Biochemist: A tryptophan on a strand, with a second on a nearby helix, marks this site on a bacterial polymerase beta nucleotidyltransferase domain-containing protein. The binder is a nanobody, numbered sequentially rather than by an antibody scheme.

The target is: MPARLNSLICRLAELPYVDKIILFGSRARGDAQPRSDIDLAVFAPGATSQQWVQLVDLVQEAPTLLAIDLIWYEEAGEELKTKIRQEGKVLYDRSESGAESRKS

The starting nanobody is: QVQLQESGGGLVQAGGSLKLSCTASGLTSSIKDMGWFRQIARKKREFVASINLRDGSTNYLDSVKGRFIISRDDAKNTLYLQMNSLKPEDTAVYYCAALLVDRSGGSGIAPVYWGQGTQVTVSS

Structure prediction before any mutation:
């Protein structure tokens, strides 16, 4: 993974409307070339249009050397959603991060 | 592709008013939402106001609510921001933004286009 992608994922995870971030495409499949784009799907079902604009602005200003192809999962068609589910690698999931479970 | 050009910025005394304009050209039929953001040097762009082009609903940053009014003229593809009761903390570069949605292929790409910005300076 590109060295600065992790810091971008952390910044996006701080946004309360972001539920999950999934890497898909060639980098998730393992057949990416060094200059391949980074395909990210963001699950943000409660995001307003202006919150999405804020998210895009953060991604565009990120100091990465590679192009990021950003997908708003809720706006994708079913064929693309299926591809993301089948080949995607979860980089962040709000339901799993920061949560502390009590022992029974 | 969408191109956005802002105008109407300038210097004004505190308590004064300015009206910003943003003219959209290109593939404007794909625009879902338009809005205004502002940026003080070395800070992130801050949301100011938005309008949904389908239903006309509006949203405002709390600190400008009641002072700023967003509106649009569909025939001219022009977005406006009427700024009243201006304060020195409103000083910033104001950017117009357009969010597009391509629904035909279900691509999930929702690109954002930005204008070049217009400076607003409010003197005390």
């Amino acid at each position: 993974m590109p060295a600065r992608l992790n810091s971008l994922i952390c910044r996006l995870a701080e946004l309360p409307y972001v539920d999950k971030i999934i890497l898909f495409g060639s980098r998730a499949r393992g057949d990416a070339q060094p200059r391949s784009d980074i395909d990210l799907a963001v699950f943000a079902p409660g995001a307003t249009s202006q919150q999405w604009v804020q998210l895009v602005d953060l991604v565009q200003e990120a100091p990465t050397l590679l192009a990021i192809d950003l997908i708003w999962y809720e706006e994708a068609g079913e064929e693309l959603k299926t591809k993301i589910r089948q080949e995607g690698k979860v980089l962040y999931d709000r339901s799993e991060s920061g949560a502390e479970s009590r022992k029974s | 592709q969408v191109q956005l050009q802002e105008s109407g910025g300038g210097l004004v005394q505190a308590g004064g008013s300015l009206k910003l304009s943003c003219t959209a050209s290109g593939l404007t039929s794909s625009i879902k939402d338009m809005g205004w953001f502002r940026q003080i040097a070395r800070k992130k762009r801050e949301f100011v106001a938005s309008i949904n082009l389908r239903d006309g609903s509006t949203n405002y940053l709390d600190s400008v609510k009641g002072r700023f009014i967003i509106s649009r003229d569909d025939a001219k593809n022009t977005l406006y921001l009427q700024m009243n009761s201006l304060k020195p903390e409103d000083t910033a570069v104001y950017y117009c933004a357009a969010l597009l949605v391509d629904r035909s292929g279900g691509s999930g790409i929702a690109p954002v286009y930005w204008g070049q910005g217009t400076q607003v300076t409010v003197s005390s």

Structural biologist: All structures and outcomes here are computed, not measured. Initially, the binder's framework lies against the helix bearing target Q50, V53 and D57, while CDR3 reaches target W52, W72 and G77.

Biochemist: In the first round, does V101→Y in CDR3 weaken or strengthen the association?

Structural biologist: It is predicted to weaken it. Valine grazes target E75, whereas tyrosine finds no lasting partner. Binder S50 gains a hydrogen bond to target Q50, apparently without compensating.

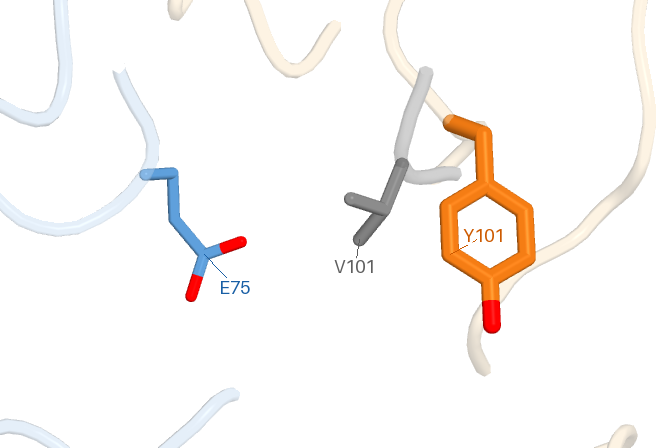
V101→Y beside target E75, with the old side chain gray, the new one orange and target residues blue. Each close-up shows one of several predicted models, with close polar atoms joined by dashes; the text goes by what most predictions agree on, which may be fewer bonds.

Biochemist: With M34→T in CDR1 and G108→D in CDR3, is the binder stronger or weaker?

Structural biologist: Much weaker, by prediction, with no reliable pose. M34 has no steady target contact, but G108 hydrogen-bonds to target W72, backbone to backbone. Aspartate might crowd that spot or repel target E75, though either substitution could be responsible.

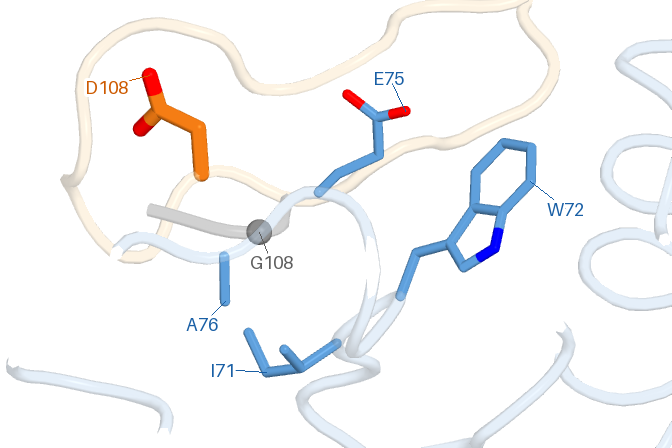
G108→D laid onto the earlier pose, with target I71, W72, E75 and A76.

Biochemist: True or false: G106→N in CDR3 changes binding very little.

Structural biologist: False; modelled binding deteriorates. Glycine's backbone bonds to that of target G77, while asparagine only brushes target E79 and L80. The loop probably settles differently.

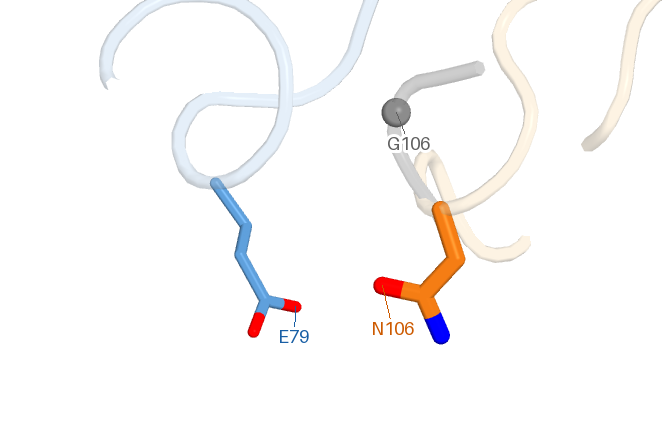
G106→N near target E79, with the old binder laid onto the new pose.

Biochemist: Would A110→I in CDR3 help or hurt?

Structural biologist: Hurt, in the prediction. Alanine rests on target W52 and hydrogen-bonds to it through the backbone. With isoleucine the pose becomes uncertain, perhaps because the side chain is too large.

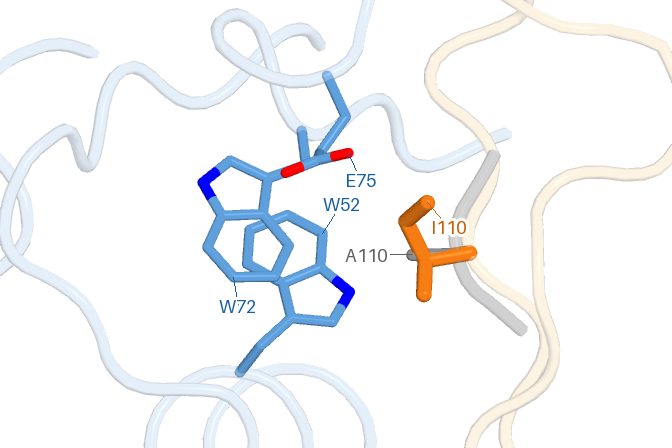
A110→I with target W52, W72 and E75.

Biochemist: How does A110→V affect recognition?

Structural biologist: Predicted recognition improves, so this becomes the working design. Valine keeps both interactions with target W52 and also reaches W72 and E75. Binder K32 now lies against those two, and binder R54 forms a salt bridge with E75. Valine seems to fill a hydrophobic space that isoleucine, one carbon larger, overfills.

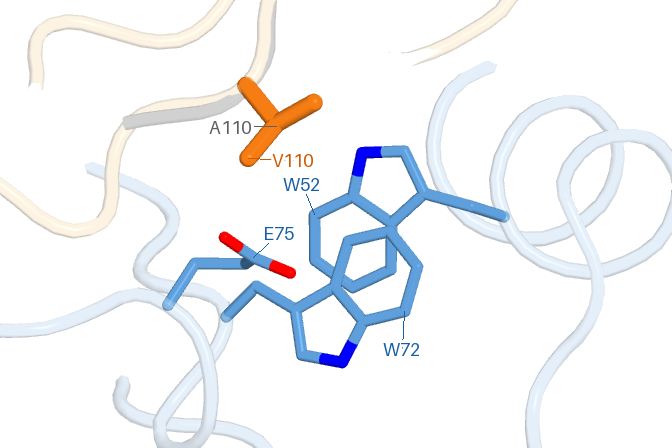
A110→V with target W52, W72 and E75.

Biochemist: Does V101→S with G106→P, both in CDR3, outperform the working design?

Structural biologist: No, it is predicted to underperform badly. Serine grazes target E75 as valine does, and proline keeps the backbone bond to target G77 while adding packing there. The contacts don't explain the drop.

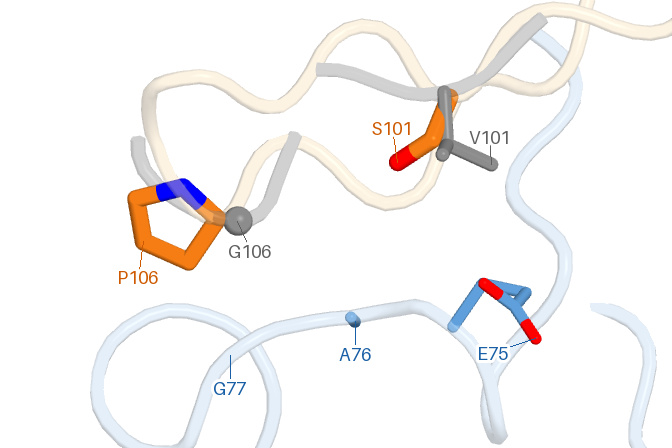
G106→P and V101→S with target E75, A76 and G77.

Biochemist: Do G108→S and V110→Y weaken or strengthen the association?

Structural biologist: They weaken it greatly in the model. In the working design, G108 bonds to target W72 and V110 nestles against both tryptophans; the variant has no dependable pose. Oversized tyrosine would fit the isoleucine result, but serine may contribute.

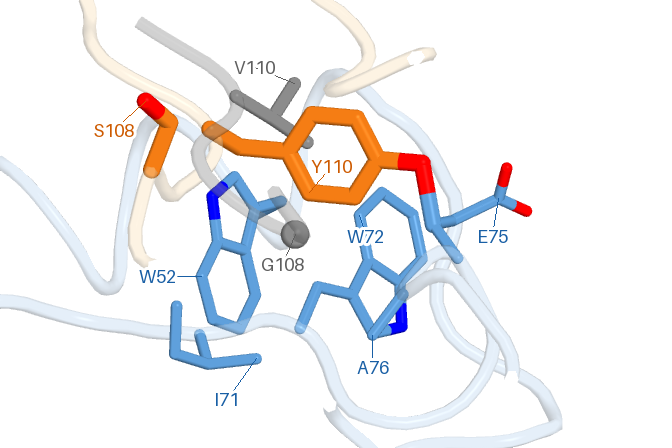
V110→Y and G108→S with target W52, I71, W72, E75 and A76.

Biochemist: Would P111→R in CDR3 give a stronger or weaker binder?

Structural biologist: Weaker, as computed. Neither residue holds a target contact, but binder G108 loses its bond to target W72, binder L99 leaves target W52, and the bond to target G77 passes from binder G106 to S107. Proline may be bracing the loop.

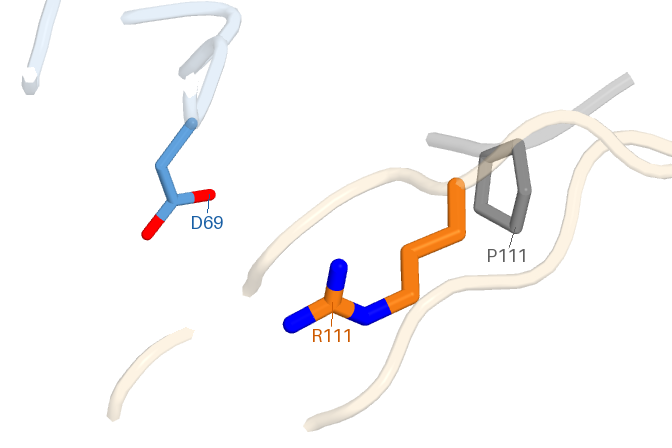
P111→R with target D69.

Biochemist: True or false: K32→F in CDR1 with G106→Y makes little difference.

Structural biologist: False; predicted binding deteriorates. Phenylalanine gives up lysine's contacts with target W72 and E75, while tyrosine keeps the backbone bond to target G77 and packs there too. Their separate effects are unknown.

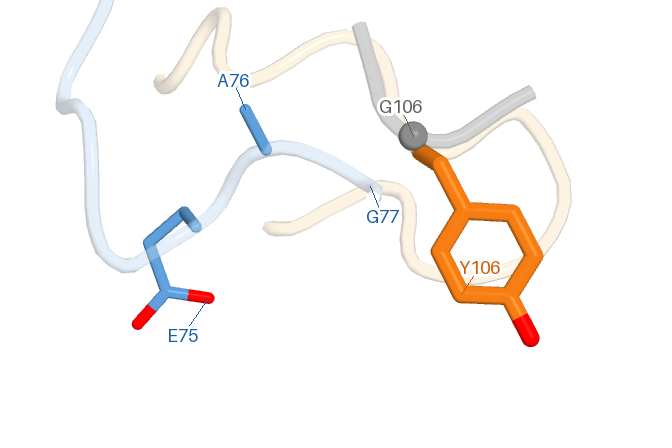
G106→Y with target E75, A76 and G77.

Biochemist: Would G108→A together with P111→R help or hurt?

Structural biologist: The pair is predicted to help, and both carry forward. Alanine keeps the backbone bond to target W72 and adds packing on target A76; arginine still has no steady partner. Binder K32 gains a salt bridge to target E75, and binder L99 and V101 gain packing, though bonds from binder G106 to target G77 and binder V110 to target W52 go. Since P111→R alone does worse, alanine's methyl probably supplies the benefit, possibly in concert with arginine.

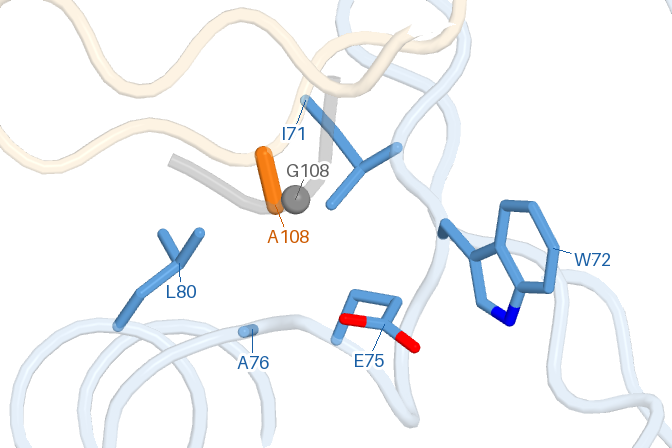
G108→A with target I71, W72, E75, A76 and L80.

Biochemist: What do G106→F and V110→P do to recognition?

Structural biologist: Modelled recognition suffers severely, and the pose shifts. Phenylalanine meets target E79, where glycine only skims L80. Proline retains contact with target W72 and picks up E75, but loses valine's packing on W52 and V56 and its backbone bond to L70. Proline's lack of an amide hydrogen may matter, though the substitutions aren't separated.

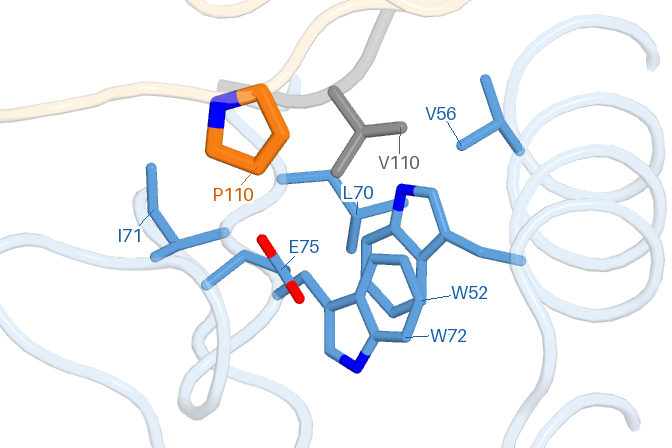
V110→P with target W52, V56, L70, I71, W72 and E75.

Biochemist: Does K32→N with L100→E in CDR3 outperform the working design?

Structural biologist: Yes, by prediction, and both are kept. Asparagine surrenders lysine's salt bridge to target E75 and packing on W72, merely brushing target S49. Position 100 has no steady contact either way. However, binder G106 regains its bond to target G77, A108 packs against target W72, and L99 moves from the tryptophans to target V53. CDR3 may seat better, but neither substitution can be credited alone.

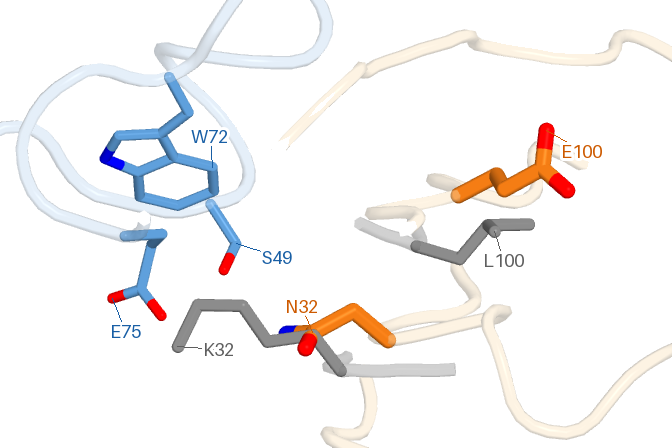
K32→N and L100→E with target S49, W72 and E75.

Biochemist: Do R54→W in CDR2 and S107→N in CDR3 weaken or strengthen the association?

Structural biologist: Neither, in the model, so the working design stays. Arginine by now only grazes target E75, and tryptophan finds no partner. Asparagine, like serine, lightly touches target I71, E75, A76 and L80. Both positions look peripheral.

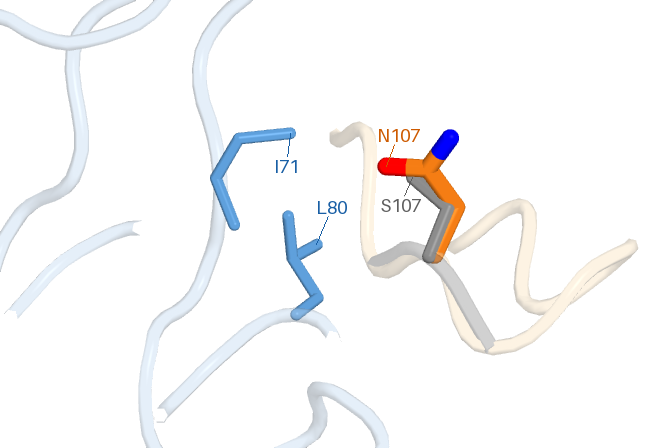
S107→N with target I71 and L80.

Biochemist: With L99→V and R111→Y in CDR3, is the binder stronger or weaker?

Structural biologist: Far weaker, as predicted. Leucine packs against target S49 and V53, which the shorter valine scarcely reaches. Tyrosine loses arginine's faint contacts with target V56 and Q60. Binder V110 also stops packing on target L70, while binder I109 picks up target D69, suggesting the loop slips.

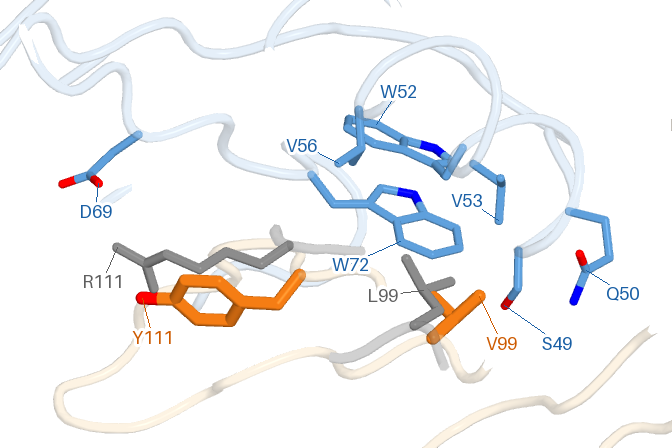
L99→V and R111→Y with target S49, W52, V53, V56 and W72.

Biochemist: True or false: S107→N with A108→R changes binding very little.

Structural biologist: False; computed binding deteriorates sharply, leaving no trustworthy pose. Alanine fits closely against target W72, E75 and A76, where arginine probably lacks room. Asparagine's earlier tolerance makes arginine the likelier cause.

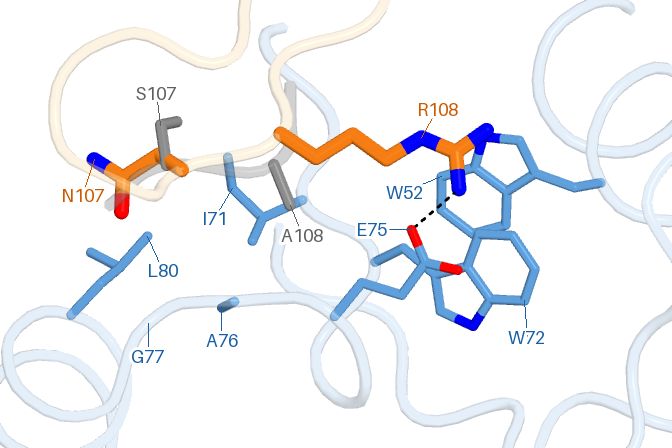
A108→R and S107→N with target I71, W72, E75 and A76.

Biochemist: Would S107→K help or hurt?

Structural biologist: Neither, really, by prediction, and it isn't kept. Lysine replaces serine's glancing contacts with packing on target L80, presumably through its hydrocarbon stem, for no clear gain.

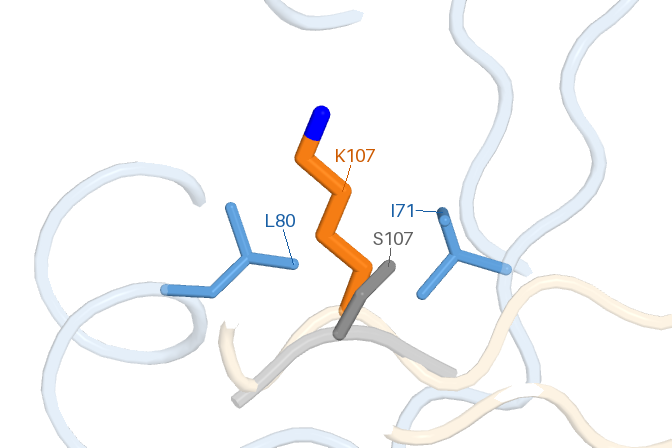
S107→K with target I71 and L80.

Biochemist: How does L99→V with S107→G affect recognition?

Structural biologist: Predicted recognition suffers heavily. Valine hardly reaches target V53, and glycine's contacts remain faint. Binder V110 loses packing on target L70, and hydrogen bonds vanish from binder V112 to target Q60 and binder W114 to target D57. Two large drops with L99→V suggest leucine's reach matters, though it is never changed alone.

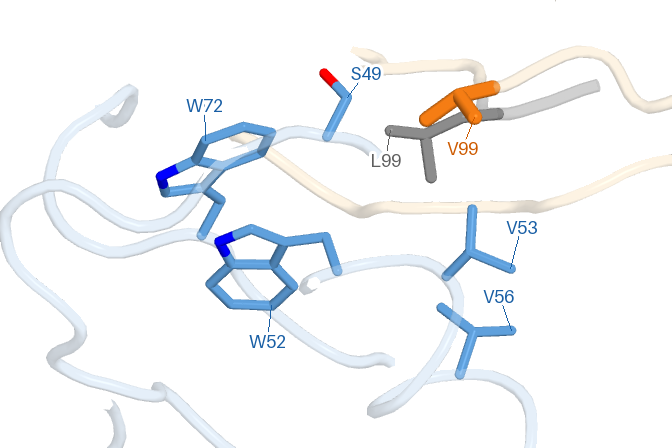
L99→V with target S49, W52, V53, V56 and W72.

Biochemist: Does V101→F outperform the working design?

Structural biologist: No, it falls far short in the prediction. Both side chains pack on target W72, but with phenylalanine, binder V110 loses its packing on target L70. The ring may displace the loop; tyrosine does poorly here too.

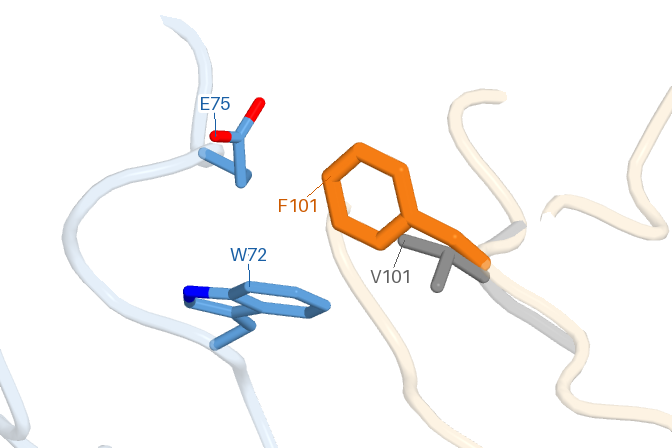
V101→F with target W72 and E75.

Biochemist: Which design is best overall?

Structural biologist: The one carrying K32→N, L100→E, G108→A, A110→V and P111→R. It has a confidently modelled interface and is predicted to bind far better than the start.

Its sequence is: QVQLQESGGGLVQAGGSLKLSCTASGLTSSINDMGWFRQIARKKREFVASINLRDGSTNYLDSVKGRFIISRDDAKNTLYLQMNSLKPEDTAVYYCAALEVDRSGGSAIVRVYWGQGTQVTVSS

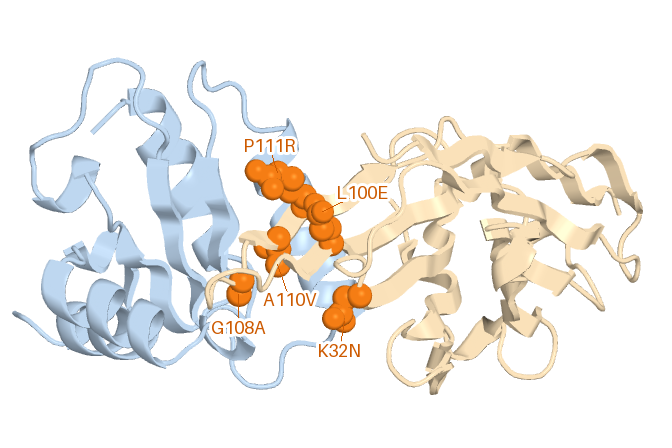
The final complex, target pale blue and binder pale orange, with side chains that differ from the start as orange spheres.

Biochemist: So what does this target want?

Structural biologist: The predictions favor closely fitting aliphatic side chains in CDR3: valine at 110 against target W52, V56, L70 and W72, alanine at 108 against W72, E75 and A76, leucine at 99 on S49 and V53, and valine at 101 on W72. Backbone bonds from binder G106, A108 and V110 to target G77, W72 and L70 secure the loop.

Binder F37, F47, V112 and W114 cover the target helix, I109 rests on target I71, D33 hydrogen-bonds to target S49, and R103 pairs with target E75, although none of these is varied. Position 107 tolerates asparagine or lysine.

The predictions disfavor aromatics at 101 and isoleucine at 110. Mostly from paired substitutions, they also argue against replacing G106, shortening L99, going beyond alanine at 108, or putting tyrosine or proline at 110.